# Mutating a nanobody against acyl carrier protein

Target, acyl carrier protein from Actinomycetes: MTQVMSNRMNELREVVAEVLEVEPEEITETSHFVDDHDADSLRAIEILARLEKMYKIEIPQTELPKMENLRAVHDVVKQYAGWQD

Starting nanobody, numbered sequentially along the chain: EVQVVESGGGLVQPGGSLRLSCAASGFSSGFYILLMAWYRQAPGNQHERVAIIDEKGRSLYRDSVKGRFTISRDNAKNTGYLQMNSLKSEDTAVYYCATYLIQRSDFSELYEYWGQGTQVTVSS

All structures and binding outcomes described here were computed rather than measured.

## R58L

Introducing R58L sharply lowered predicted binding, so the starting design remained the lead. In CDR2, Arg58 had formed a salt bridge with target Glu52, hydrogen-bonded to the backbone of target Ile59 and rested against target Gln61. Leucine can make neither polar interaction, which may explain why the mutant could not be placed reliably.

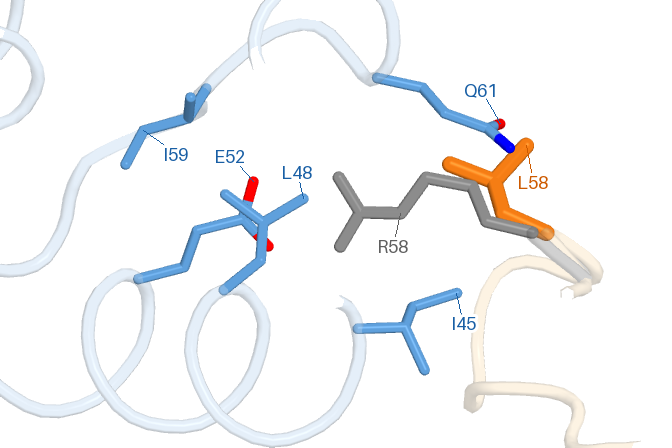
R58L overlaid on the lead's pose near target Glu52, Ile59 and Gln61, with the old side chain gray, the new one orange and target residues blue. Throughout, dashed lines are the polar contacts of just the one model drawn; the discussion ignores those that don't recur across predictions.

## Y32M, L60E, F107E and L110N

The mutant combining Y32M, L60E, F107E and L110N showed a predicted affinity gain and became the current lead. Binder Glu60 kept leucine's contacts with target Leu42 and Ile45, lost Leu64 and added a hydrogen bond to Ser41. Binder Glu107 stayed against target Lys53 and gained a salt bridge to target Lys56.

Binder Met32 gave up tyrosine's hydrogen bond to target Lys53, and binder Asn110 only grazed target Arg50. Framework Arg49 switched its salt bridge from target Glu46 to Asp40. The new polar pairings plausibly helped, but no single mutation could be credited.

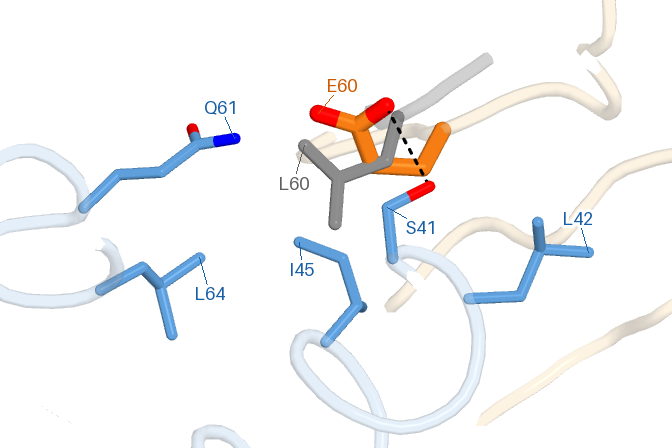
L60E beside target Ser41, Leu42, Ile45 and Leu64.

## D54N

The computed effect of D54N on binding was strongly unfavorable, and it was discarded. Asp54 in CDR2 had only brushed target Ile45 and Ala49, yet its neutral counterpart left no dependable binding geometry. Those faint contacts did not explain the loss.

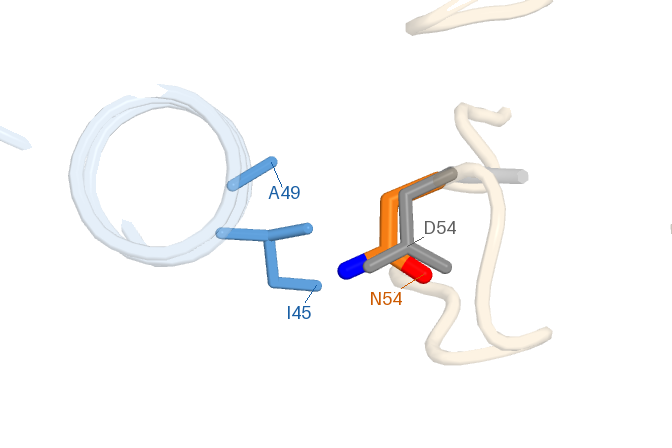
D54N beside target Ile45 and Ala49.

## E55Y

Introducing E55Y raised predicted binding, and the mutation was carried forward. Glu55 in CDR2 had formed a salt bridge with target Lys53. Tyrosine instead lay against target Ala49 and Lys53 and hydrogen-bonded to Glu52, while binder Asp54 settled against target Ile45. A ring covering the helix surface, tipped with a polar group, apparently offered more than an exposed charge pair.

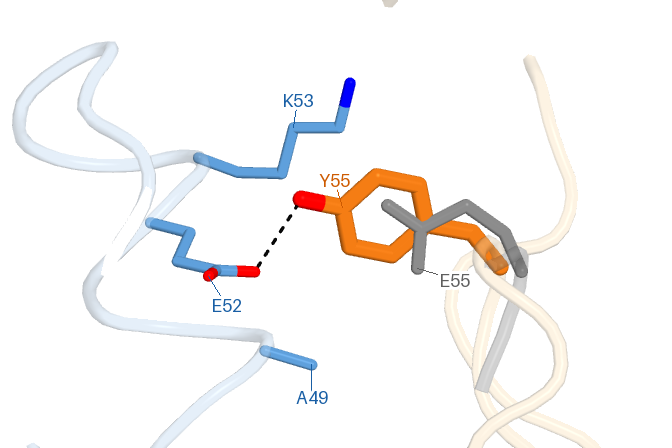
E55Y with target Ala49, Glu52 and Lys53.

## R58S

The R58S mutant suffered a large predicted affinity loss and was dropped. Binder Arg58 had stretched along target Leu48 and Gln61 and paired with Glu52. Serine gave no convincing complex, probably because it has neither the reach nor the charge.

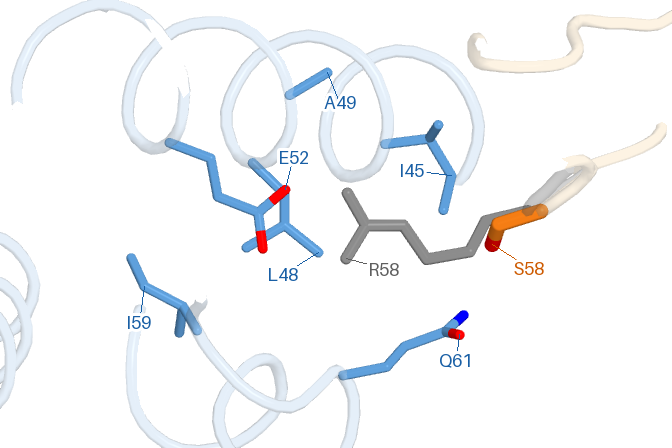
R58S overlaid on the lead's pose near target Leu48, Glu52 and Gln61.

## S108V

The predicted effect of S108V was essentially null, and the current lead stood. Serine and valine at this CDR3 position both skimmed target Met54, so the added hydrophobic surface probably had little to bury itself against.

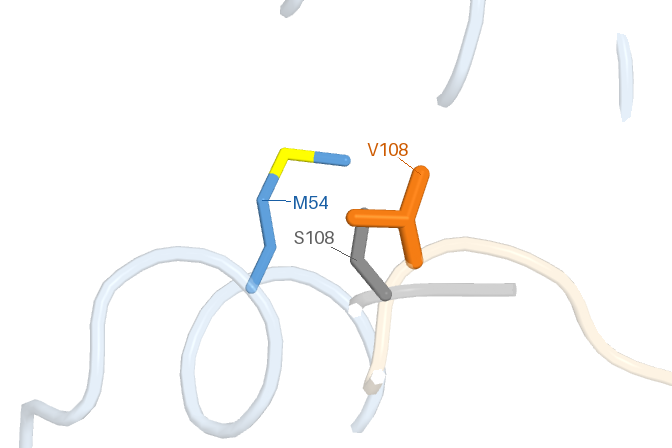
S108V beside target Met54.

## R58S, E60T, Y61L and D106N

Introducing R58S, E60T, Y61L and D106N greatly lowered predicted binding, and none was kept. The mutant had no reliable pose. It lacked both binder Arg58, the partner of target Glu52, and binder Glu60, the partner of target Ser41. Binder Tyr61 and Asp106 had made little or no contact. R58S alone had been very costly, so the other mutations could not be judged.

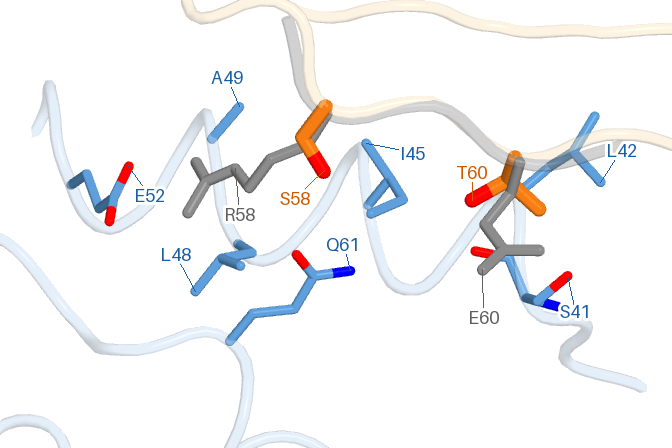
R58S and E60T overlaid on the lead's pose near target Ser41, Ile45, Glu52 and Gln61.

## Y61W

The Y61W mutant was roughly at parity with the current lead in predicted affinity and was not adopted. Tyr61 in CDR2 sat at the fringe of target Ser41 and Leu42, and the larger tryptophan ring engaged them no more closely.

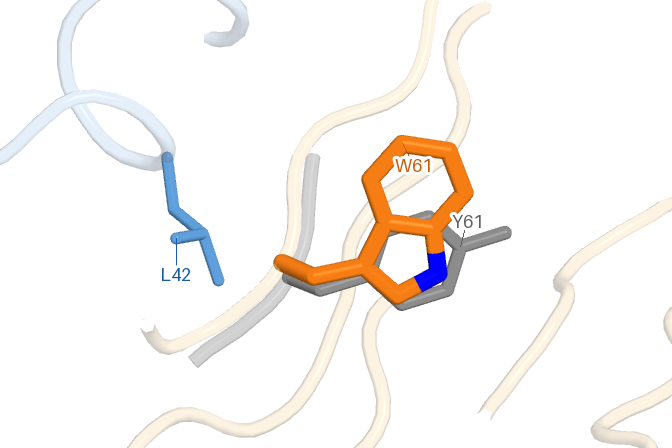
Y61W beside target Leu42.

## N110D

The computed effect of N110D on binding was about neutral, so Asn110 stayed in CDR3. Aspartate turned a marginal contact with target Arg50 into a salt bridge, but also put a negative charge near target Glu18. The attraction and repulsion may have canceled, which is why a new charge's whole neighborhood deserves a look.

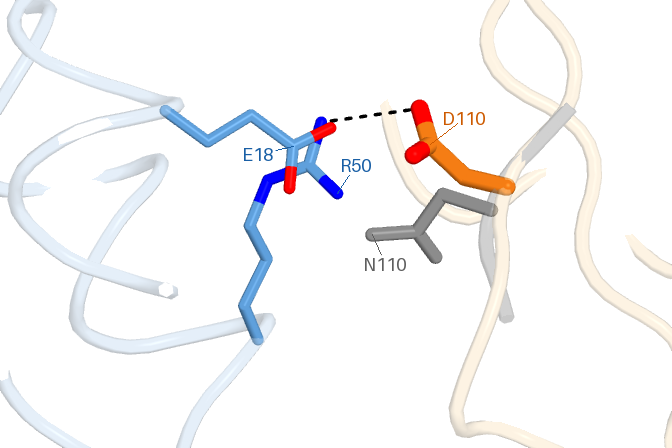
N110D with target Glu18 and Arg50.

## Y100T

Introducing Y100T raised predicted binding and gave a new lead. Tyr100 in CDR3 had lightly touched target Glu46 and Arg50, whereas threonine made no persistent contact. The contacts did not explain the gain, although a smaller residue might have let the loop sit more comfortably.

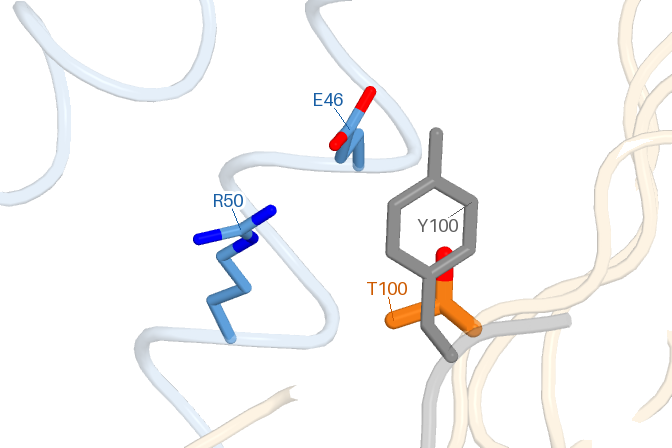
Y100T with target Glu46 and Arg50.

## K56R, E60V, I102G and S105R

The mutant carrying K56R, E60V, I102G and S105R showed a predicted affinity loss and was set aside. Binder Arg56 preserved the salt bridges to target Glu52 and Glu58, and binder Arg105 stayed off the interface. Binder Val60 still met target Leu42 and Ile45 but lost the hydrogen bond to Ser41.

Packing around target Lys53 also thinned, as binder Gly102 scarcely reached it and binder Met32 and Glu107 no longer pressed against it. Either loss could have contributed.

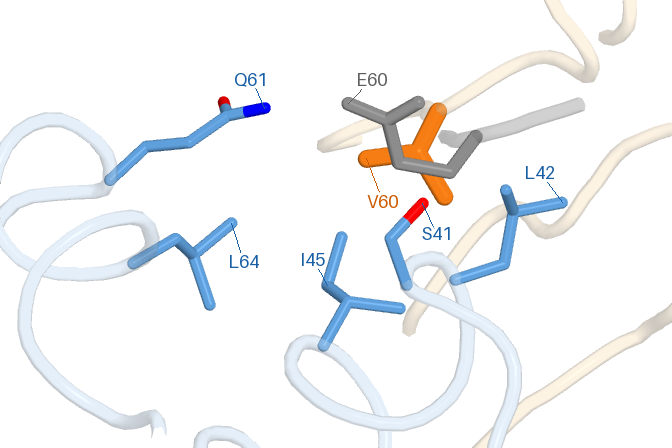
E60V beside target Ser41, Leu42 and Ile45.

## M32Y, K56R, R58D and E60V

The combined effect of M32Y, K56R, R58D and E60V on predicted binding was severely unfavorable, and the current lead was retained. No trustworthy pose emerged. Binder Asp58 would have brought an acid toward target Glu52, where arginine had supplied a positive partner. That was a plausible cause, but the other mutations also altered residues contacting target Lys53, Glu58 and Ser41.

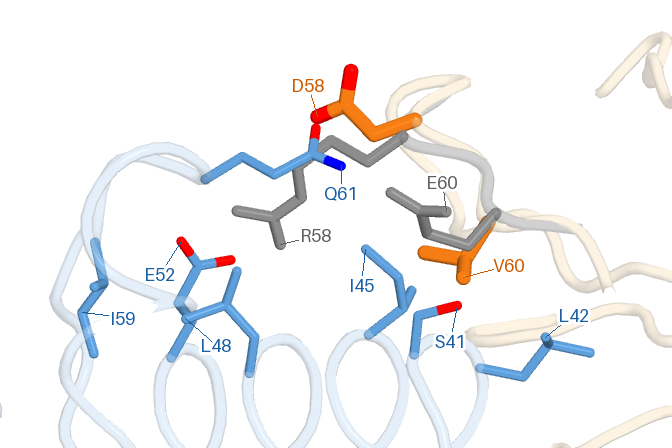
R58D and E60V overlaid on the lead's pose near target Ser41, Glu52 and Ile59.

## L35F, Y55R, R58K and Y61F

Introducing L35F, Y55R, R58K and Y61F lowered predicted binding steeply, and the set was rejected. The binding geometry became uncertain. Binder Lys58 kept the charge but lacked arginine's branched group, which can donate hydrogen bonds to several partners. Binder Arg55 would have put a positive charge by target Lys53, and binder Phe35 more bulk by target Glu46. Whether lysine alone could serve at position 58 remained open.

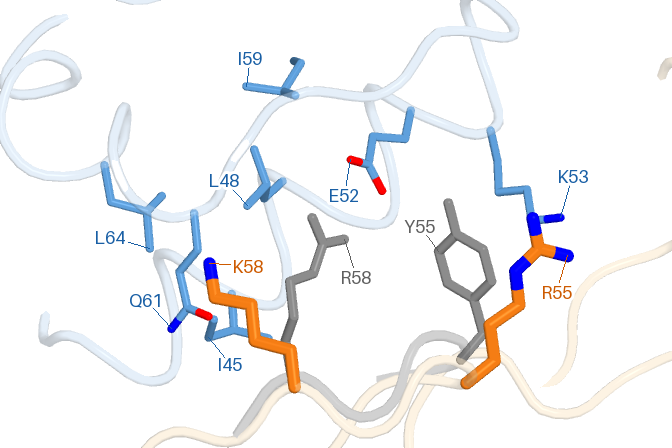
R58K and Y55R overlaid on the lead's pose near target Glu52, Lys53 and Ile59.

## R58S in the Thr100 background

On the current lead, R58S again produced a large predicted affinity loss and was not kept. Without binder Arg58 linking target Glu52 and the Ile59 backbone, the nanobody found no well-defined placement. The gain from Y100T evidently could not compensate.

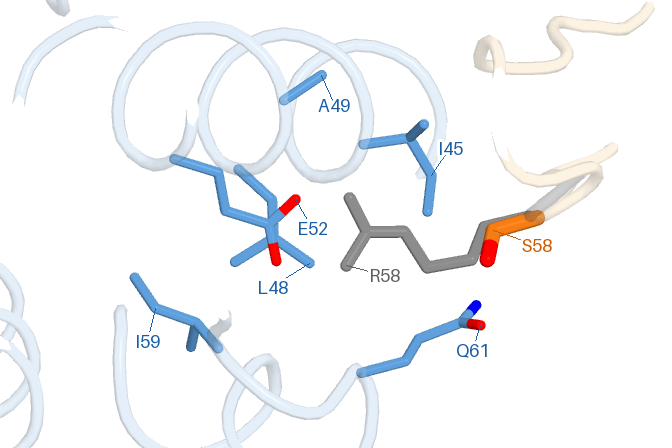
R58S overlaid on the lead's pose near target Leu48, Glu52, Ile59 and Gln61.

## Y55T

The predicted effect of Y55T was unfavorable, so binder Tyr55 stayed. Threonine sustained none of the ring's contacts with target Ala49, Glu52 and Lys53. Binder Asp54 also lost its packing and sat near the like-charged target Glu52, while binder Lys56 lost its salt bridge to target Glu58. Tyrosine therefore seemed to help position its CDR2 neighbors as well.

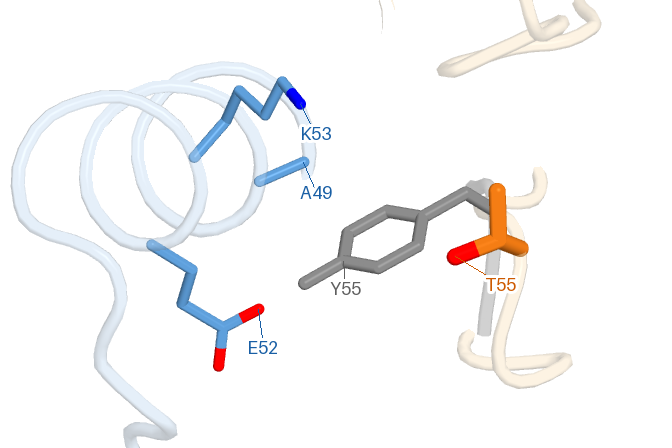
Y55T with target Ala49, Glu52 and Lys53.

## Y55E

Introducing Y55E sharply lowered predicted binding, and the reversion was discarded. It removed the ring from target Ala49 and Lys53 and would have placed an acid near Glu52. No reliable complex emerged, although earlier leads had adopted a pose with binder Glu55, so local chemistry explained the severity only in part.

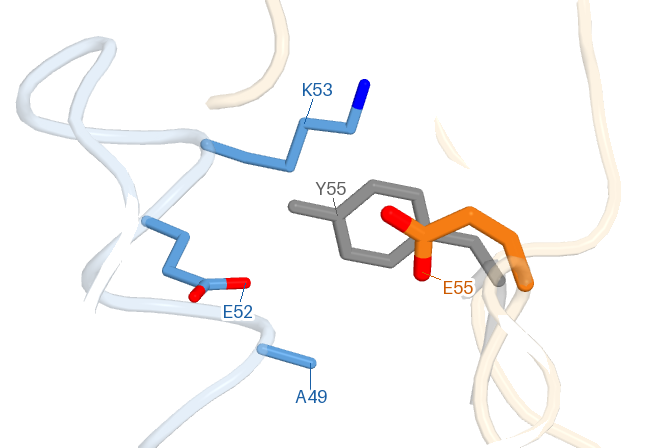
Y55E overlaid on the lead's pose near target Ala49, Glu52 and Lys53.

## D54G, Y55W, E60D and I102L

The mutant with D54G, Y55W, E60D and I102L showed a large predicted affinity loss and was dropped. Binder Trp55 still covered target Ala49 and Lys53, hydrogen-bonding to the Ala49 backbone, and binder Leu102 stayed against target Lys53. However, binder Gly54 made only faint contact, and the shorter binder Asp60 lost target Ser41 and Leu42.

Binder Lys56 also lost its salt bridges, though binder Arg58 picked up target Glu58. The damage appeared spread across CDR2 and could not be assigned to one mutation.

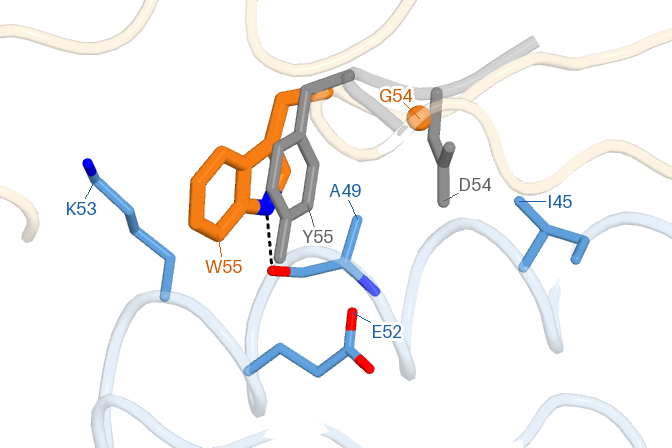
Y55W and D54G with target Ile45, Ala49, Glu52 and Lys53.

## I52N

The computed effect of I52N on binding was strongly unfavorable, and the current lead stood. Ile52 in CDR2 had nestled against target Leu42 and Ile45. Asparagine yielded no credible pose, probably because burying an amide against these hydrophobic side chains sacrifices its hydrogen bonds to water.

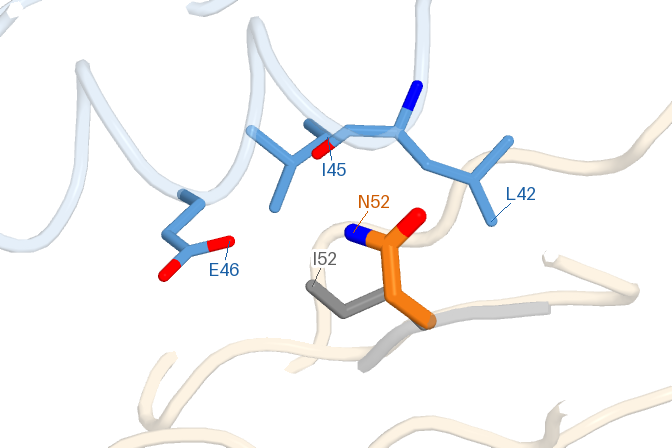
I52N overlaid on the lead's pose near target Leu42, Ile45 and Glu46.

## E107Q

Introducing E107Q left predicted binding about the same, and Glu107 was retained in CDR3. Glutamine kept the packing against target Lys53 but lost the salt bridges to target Lys53 and Lys56. Those charge pairs apparently added little net benefit.

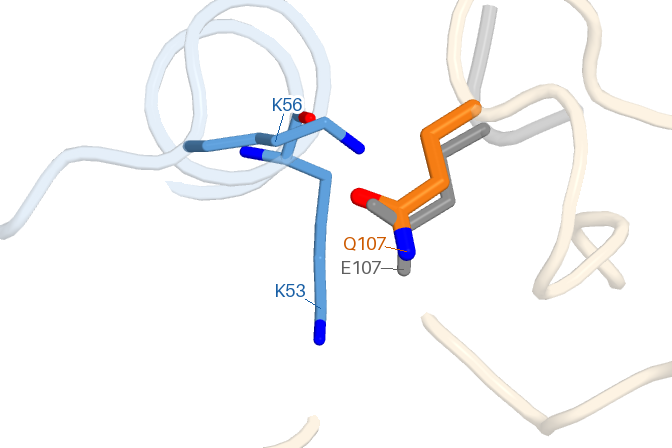
E107Q with target Lys53 and Lys56.

## The final design and what this target wants

The best design carried Y32M, E55Y, L60E, Y100T, F107E and L110N. Its predicted binding was far better than that of the start, and its interface was modeled with confidence.

Final sequence: EVQVVESGGGLVQPGGSLRLSCAASGFSSGFMILLMAWYRQAPGNQHERVAIIDYKGRSEYRDSVKGRFTISRDNAKNTGYLQMNSLKSEDTAVYYCATTLIQRSDESENYEYWGQGTQVTVSS

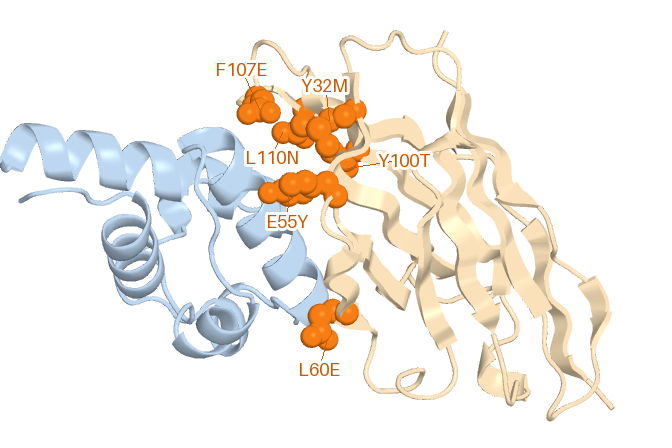
The final complex, with the target pale blue, the binder pale orange and side chains that differ from the start as orange spheres.

The predictions favored an interface carried by CDR2. They called for arginine at binder position 58 to reach target Glu52 and the Ile59 backbone, and hydrophobic isoleucine at binder position 52 against target Leu42 and Ile45. At binder position 55, tyrosine across target Ala49 and Lys53 outperformed both glutamate and threonine. Binder Asp54 was preferred to asparagine for unclear reasons.

Binder Glu60 by target Ser41, and binder Met32 and Ile102 around target Lys53, had support only from combined mutations. Binder Lys56 paired with target Glu52 and Glu58, but its charge was never removed. The predictions preferred threonine to tyrosine at binder position 100 and tolerated the single mutations tried at 61, 107, 108 and 110.

The changes to avoid in the binder were shortening and neutralizing Arg58, making Ile52 polar, neutralizing Asp54 and removing the ring of Tyr55. Extra bulk or salt bridges at the rim brought little predicted benefit by themselves.